# Editing a minibinder against general stress protein CsbD

The target was general stress protein CsbD from Betaproteobacteria.

Target sequence: MTWDTIQGNWPHLTGQAKFRWDMLSGADLRSVAGDRGELSARIQERYGVSPEEAHAQVQNWEDSAHSSWLY

Starting binder: MSARERARELLRDALALMRGEPVSPAVEERFEEIFADPYEYELAAFDIFDAALEELGDEEIERLLAFFRARIPPGGERFFRELDAWLRARLRAR

Co-folded model of the target and the binder:
């Protein structure tokens, strides 16, 4: 699934994001609003990881994202 | 107010509603929105149950989960199954 698709469907994907990154709050997920950079920034903030590591985690999640998550 | 404090406040409001205790009109309106919209339901449930895991015993958490189960908005059924599994895994770890 591409990031354009993730962003356009963000309300349907916040659960999968929460299950991947348990330390993100509901408020965090709302503020991300499907923005890749904002998701990376929240991961960096909550997990204390480098920008490079956060980007790798987000890329990994994007590669794992499947259209079945939308239904 | 911090995100943690807001989540605790949301938890207290949810418990008051579950118990039939009086709540402000603003709280009623907020929870009407939560129980009508699967996105609002999901985000509130995460904050509420994150706080509940810190503050409540297993029996009260189970009652609160049942309260949410009875009020799944249209389109929220898959999310509720995932929430149930997520929460049970955490309760077993306690």
């Amino acid at each position: 699934m591409t990031w354009d698709t993730i962003q356009g469907n963000w309300p349907h994907l916040t659960g999968q994001a929460k299950f991947r990154w348990d330390m993100l709050s509901g408020a965090d997920l709302r503020s991300v609003a499907g923005d890749r950079g904002e998701l990376s920034a929240r991961i960096q903030e909550r997990y204390g990881v480098s920008p490079e590591e956060a980007h790798a985690q987000v890329q990994n999640w994007e590669d794992s994202a499947h259209s079945s998550w939308l239904y | 107010m911090s995100a943690r404090e807001r989540a605790r406040e949301l938890l207290r409001d949810a418990l008051a509603l579950m118990r039939g205790e009086p709540v402000s009109p603003a709280v009623e309106e907020r929870f009407e929105e939560i129980f009508a919209d699967p996105y609002e339901y999901e985000l509130a449930a995460f904050d509420i149950f994150d706080a509940a895991l810190e503050e409540l015993g297993d029996e009260e958490i189970e009652r609160l989960l049942a309260f949410f189960r009875a009020r799944i908005p249209p389109g929220g059924e898959r999310f509720f199954r995932e929430l149930d599994a997520w929460l049970r895994a955490r309760l077993r770890a306690r």

All structures and outcomes here were computed, so every statement about binding is a prediction rather than a measurement.

## E42Q/L56H

The E42Q/L56H variant scored above the starting design and became the parent. On binder helix 3, Glu42 had hydrogen-bonded to target Thr14 and the Gly15 backbone. The neutral Gln42 kept only the Thr14 bond, while neighboring Leu43 gained packing against that threonine. Binder position 56, in a loop, made no steady target contact as either residue. Although position 42 seemed the likelier cause, neither edit was tested alone.

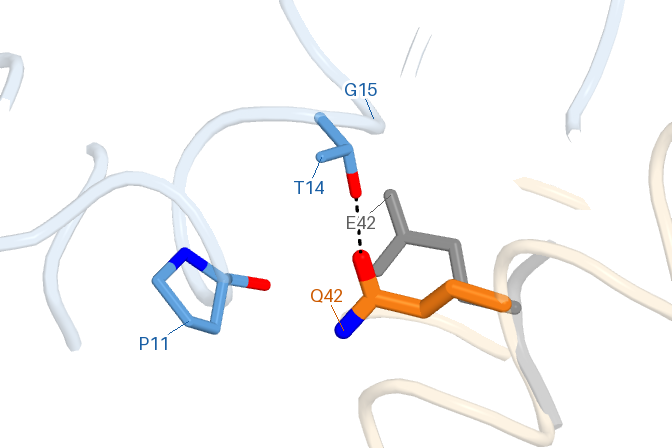
E42Q near target Pro11, Thr14 and Gly15, with the old side chain gray, the new one orange and target residues blue. In every panel, a dashed line is a polar contact in that particular model; the text counts only contacts that most of the models share.

## L83I

With L83I, predicted affinity rose sharply, and this variant became the parent. Leu83, on binder helix 5, had only grazed target Phe19, and Ile83 had no steady contact. The gains lay elsewhere: binder Arg78 hydrogen-bonded to target His12, including its backbone, and binder Phe79 packed against it, while binder Phe46 lost contact with Phe19. The β-branched isoleucine may have adjusted how helix 5 sat against the target.

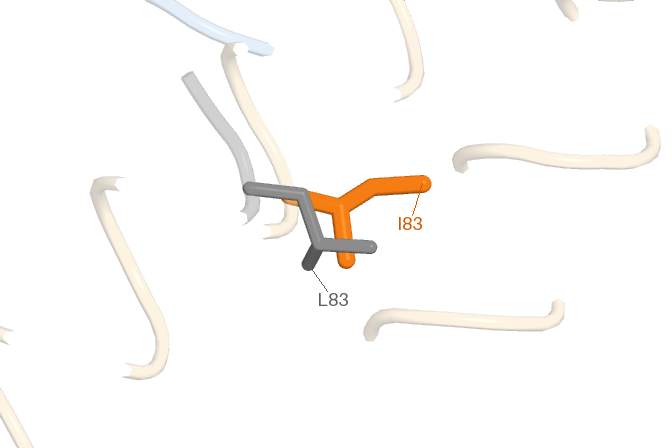
L83I, with no target residue close enough to draw.

## E40D

E40D scored about level with the parent and was not kept. On binder helix 3, the shorter aspartate preserved the glutamate's salt bridge to target Arg30, suggesting that this long, flexible partner could accommodate either reach.

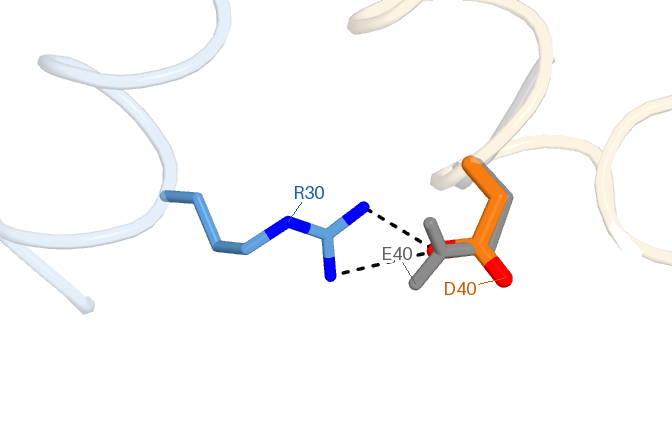
E40D beside target Arg30.

## Y39V/L43S

Predicted affinity fell steeply with Y39V/L43S, both on binder helix 3. Val39 still packed on target Pro11, as the tyrosine had. Leu43 had covered target Thr14, Gly26, Leu29 and Arg30, whereas Ser43 packed only on Arg30 and hydrogen-bonded to the Gly26 backbone. Binder Phe46 also lost target Leu29, and binder Arg78 lost its bond to the Tyr71 backbone while gaining packing on Leu70. Reduced nonpolar coverage was a plausible cause, though either edit could have contributed.

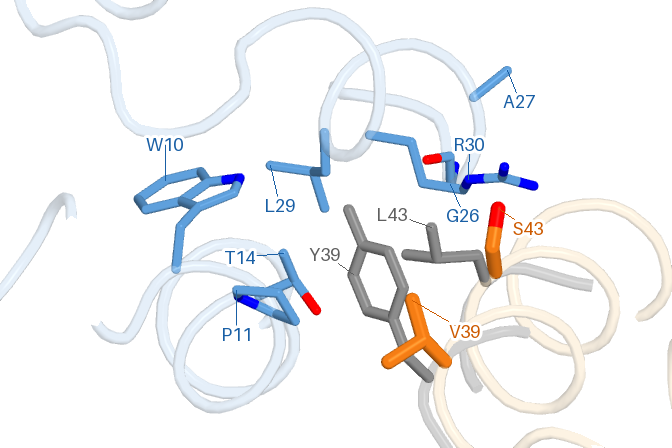
Y39V/L43S with target residues including Pro11, Thr14, Gly26, Leu29 and Arg30.

## F79L/E82L

F79L/E82L, on binder helix 5, scored far below the parent. Phe79 had rested against target Pro11 and His12, but Leu79 held neither, and binder Arg78 lost a hydrogen bond to His12. Leu82 packed on target Gly15 just as the glutamate had. The contacts pointed toward the missing aromatic ring, whose flat face suits proline and histidine, without excluding a cost at position 82.

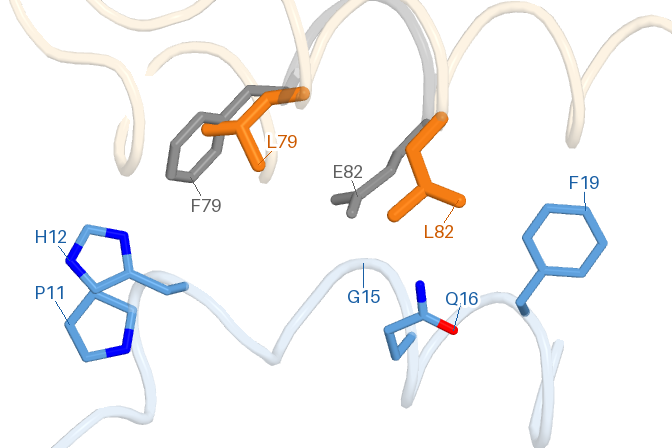
F79L/E82L near target Pro11, His12, Gly15, Gln16 and Phe19.

## F46V/D50S

F46V/D50S brought a large fall in predicted affinity, and the binder could no longer be placed reliably. In the parent's helix 3, Phe46 had packed on target Gly15, Lys18 and Leu29, and Asp50 had formed a salt bridge with Lys18. The pair removed both bulk and charge, so their separate costs were unresolved.

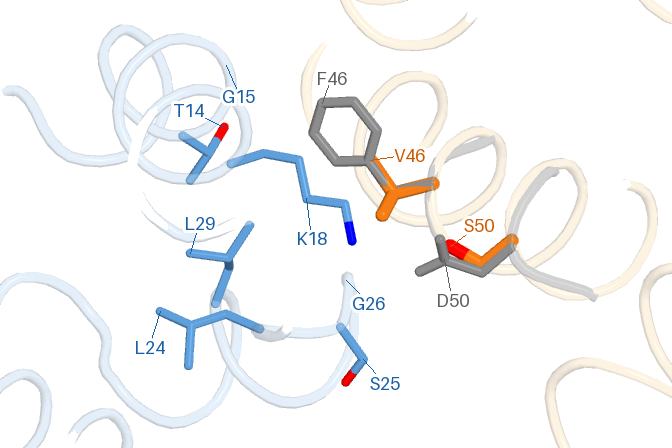
F46V/D50S laid onto the parent's pose, near target Gly15, Lys18 and Leu29.

## R69A

R69A left predicted affinity essentially unchanged, and the parent stayed. This position on binder helix 4 had no steady target contact before or after, consistent with the indifference to losing a long, charged side chain.

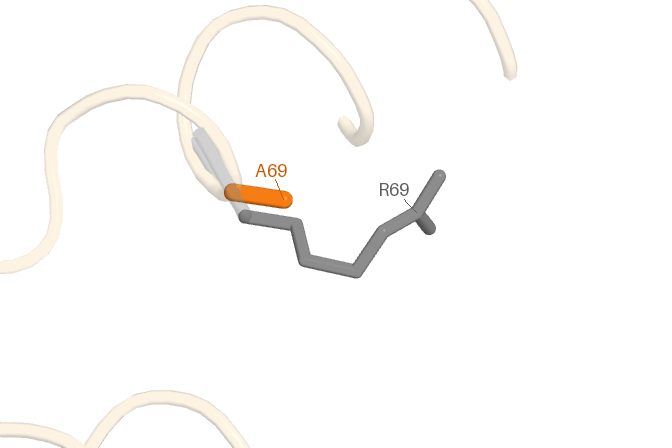
R69A, with no target residue within drawing distance.

## E40Q

The E40Q variant scored much like the parent and was not carried forward. Binder Gln40 replaced the salt bridge to target Arg30 with a hydrogen bond. Taken with E40D, this suggested that a polar partner sufficed and the negative charge was dispensable.

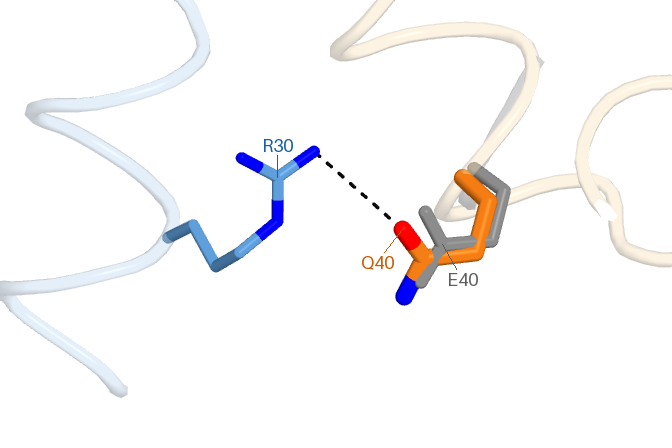
E40Q next to target Arg30.

## D47S

D47S scored far below the parent and yielded no trustworthy binding pose. Asp47, on binder helix 3, had packed against target Gly26 and hydrogen-bonded to the backbone of Gly26 and Ala27, at the start of a helix. A carboxylate suits the exposed amide groups at such a helix end. Serine, shorter and uncharged, probably could not cap it in the same way.

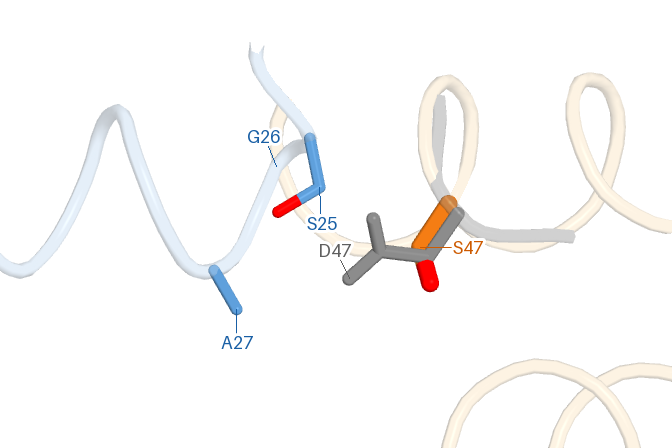
D47S superimposed on the parent's pose, beside target Ser25, Gly26 and Ala27.

## L43I

Predicted affinity held about steady with L43I, which was not adopted. Binder Ile43 retained packing on target Thr14 and Gly26 but gave up Leu29 and Arg30. Evidently a nonpolar side chain of the same size could serve without reproducing every leucine contact.

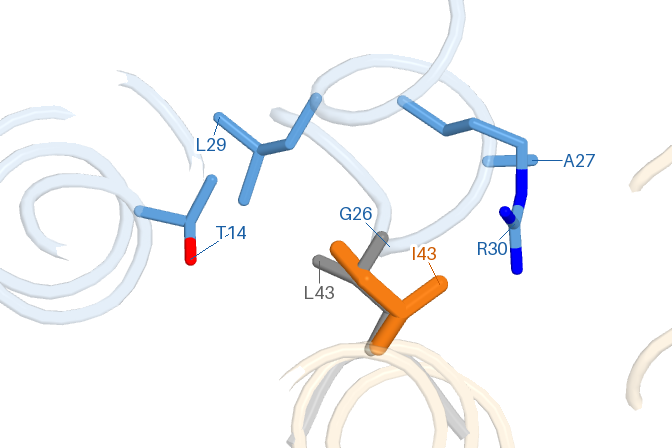
L43I among target Thr14, Gly26, Ala27, Leu29 and Arg30.

## A85M

A85M scored on a par with the parent, which was retained. Ala85, on binder helix 5, had only brushed target Phe19, and the longer methionine packed against it. Sulfur and aromatic rings often pair well, but this added contact brought no clear predicted benefit.

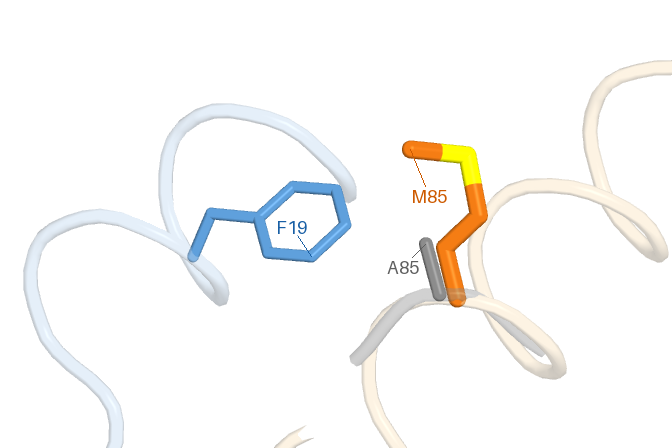
A85M beside target Phe19.

## D50N

With D50N, predicted affinity fell. Binder Asp50 had bridged to target Lys18 while lying near the like-charged target Asp22. The similarly sized, neutral Asn50 made no steady contact, implying that attraction to the lysine had outweighed any repulsion from the aspartate.

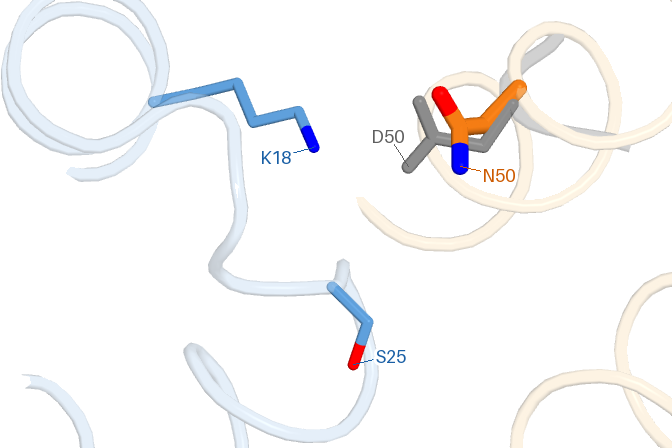
D50N near target Lys18 and Ser25.

## L43W

The L43W variant scored below the parent. Binder Trp43 reached target Pro11 and hydrogen-bonded to Thr14, but lost Leu29. Binder Tyr39 gained contacts with target His12, and binder Glu40 packed on target Arg30. Meanwhile, the parent's bonds from Gln42 and Arg78 to the backbone of target Gly15 and Tyr71, respectively, disappeared. The bulky indole seemed to shift the interface at a net cost, since losing Leu29 had been tolerated with isoleucine.

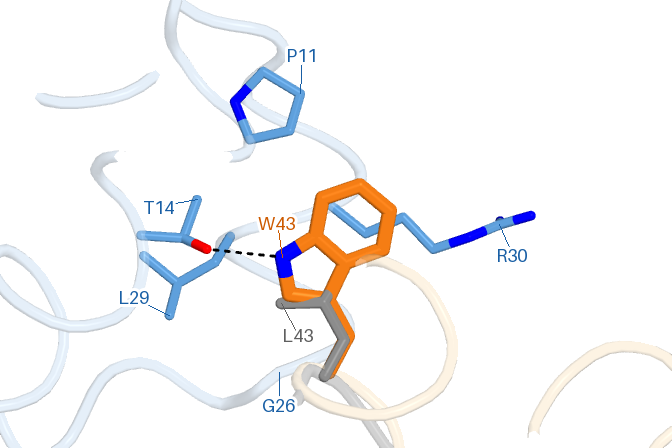
L43W amid target Pro11, Thr14, Gly26, Leu29 and Arg30.

## D50L/W86L

Predicted affinity fell a long way with D50L/W86L, and no dependable pose emerged. Besides removing binder Asp50's salt bridge, the pair took away Trp86 on helix 5, which had packed on target Lys18 and Phe19 and hydrogen-bonded to Asp22. Leucine could supply neither the broad ring nor its hydrogen-bond donor, but the tryptophan's own share was not isolated.

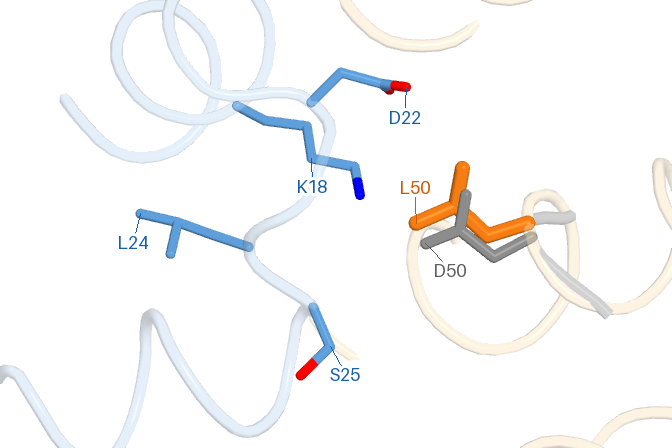
D50L overlaid on the parent's pose, near target Lys18, Asp22, Leu24 and Ser25.

## L43V/R90A

L43V/R90A scored far below the parent. Binder Val43 packed only on target Gly26, and Ala90, on helix 5, lost the arginine's packing and salt bridge with target Asp22. Binder Gln42 also lost its bond to the Gly15 backbone, although Arg78 gained packing on target His12. Two separate parts of the interface were trimmed together, and either could have driven the fall.

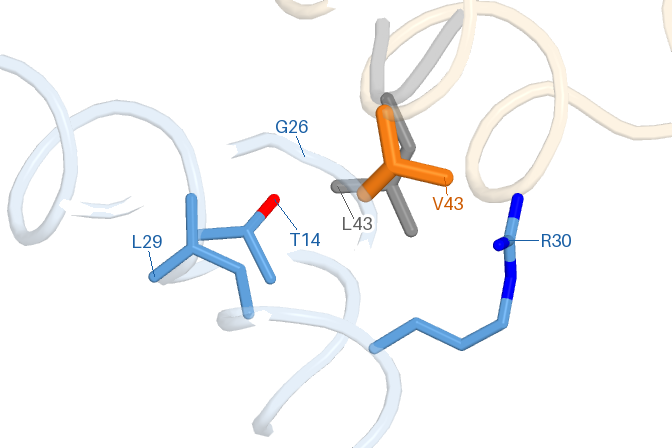
L43V near target Thr14, Gly26, Leu29 and Arg30.

## E40V/D50N

For E40V/D50N, predicted affinity fell heavily, leaving the binder's placement uncertain. The pair removed the binder's salt bridges to target Arg30 and Lys18. Because D50N alone had cost less, valine apparently added to the damage, perhaps because it could not hydrogen-bond to the arginine as aspartate or glutamine could.

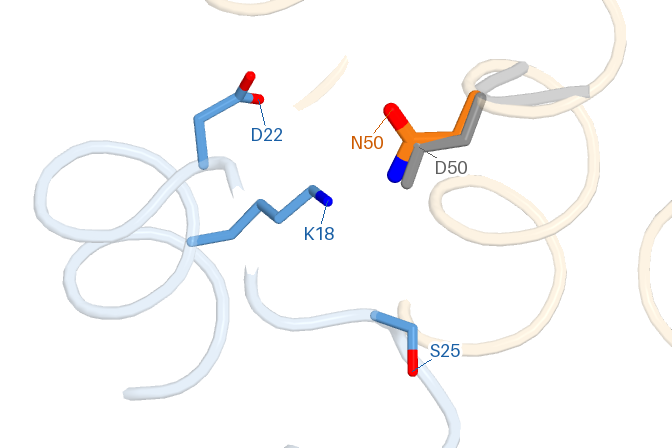
D50N mapped onto the parent's pose, with target Lys18, Asp22 and Ser25.

## F46L

F46L on its own scored far below the parent. Binder Leu46 kept target Lys18 but lost Gly15 and Leu29, and binder Leu43 also lost Leu29. Glycine leaves an open patch on a helix surface, which the phenyl ring had probably filled better than leucine could. Hydrophobicity alone appeared insufficient.

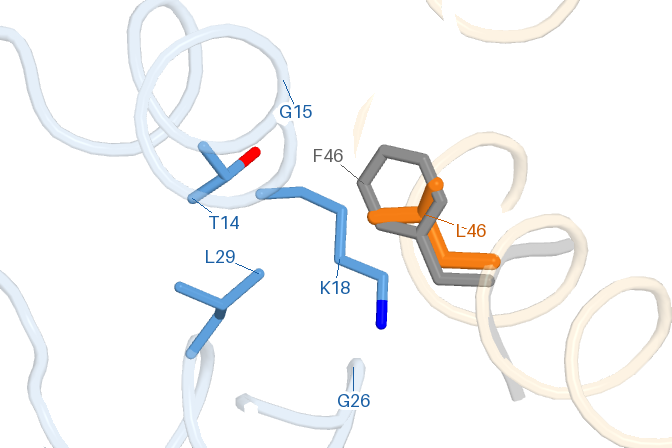
F46L facing target Thr14, Gly15, Lys18, Gly26 and Leu29.

## F46E/D50N

F46E/D50N produced a steep fall in predicted affinity, with no convincing pose. Binder Glu46 might in principle have replaced Asp50 as a partner for target Lys18, but the variant fared worse than D50N alone. Losing the ring and placing a charge against target Gly15 and Leu29 probably explained the extra cost.

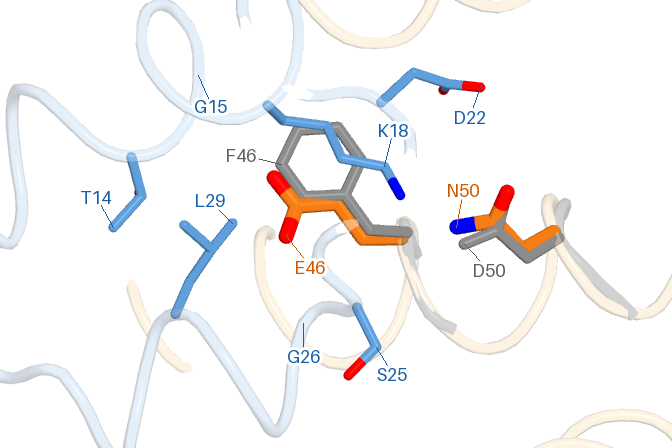
F46E/D50N laid onto the parent's pose, near target Gly15, Lys18, Asp22 and Leu29.

## R90K

R90K made no appreciable difference to predicted affinity and was not kept. Binder Lys90 preserved both the packing and the salt bridge with target Asp22, suggesting that either long, positive side chain would serve.

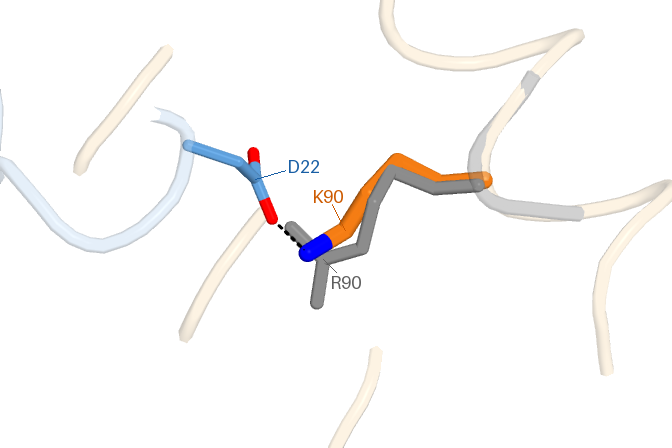
R90K beside target Asp22.

## The best design

The best design carried E42Q/L56H/L83I. It scored far above the starting binder and had a confidently predicted interface.

Final sequence: MSARERARELLRDALALMRGEPVSPAVEERFEEIFADPYEYQLAAFDIFDAALEEHGDEEIERLLAFFRARIPPGGERFFREIDAWLRARLRAR

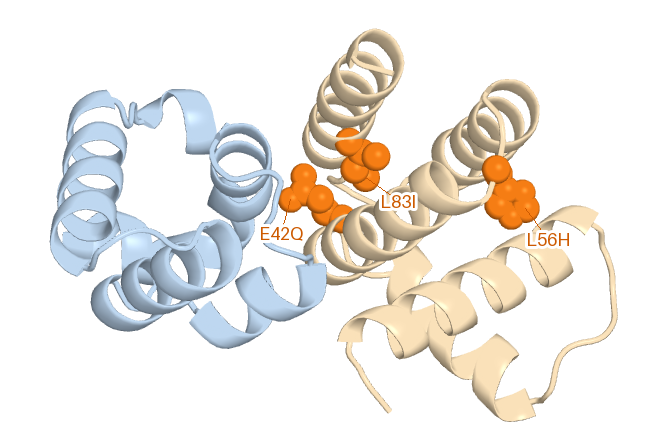
The final complex, with the target pale blue, the binder pale orange and side chains that differ from the start as orange spheres.

## What this target wants from a binder

On binder helix 3, the predictions favored Phe46 over target Gly15, Lys18 and Leu29, Asp47 against the Gly26 and Ala27 backbone, and a negative charge at 50 for Lys18. Binder position 43 preferred a medium nonpolar side chain, leucine or isoleucine, while position 40 accepted aspartate, glutamate or glutamine opposite target Arg30. Gln42 was favored only in combination with His56.

On helix 5, the predictions favored Ile83, apparently through better contacts from Arg78 and Phe79 to target His12. They also supported keeping Phe79, Trp86 against target Lys18 and Phe19, and arginine or lysine at 90 for target Asp22, though the losses at these positions all came from paired edits.

The changes predicted to weaken binding, and so to avoid, were shrinking the interface aromatics, replacing Asp47 or Asp50 with neutral residues, and crowding position 43 with tryptophan. Small residues at 43 and valine at 40 were also suspect, though tested only in pairs.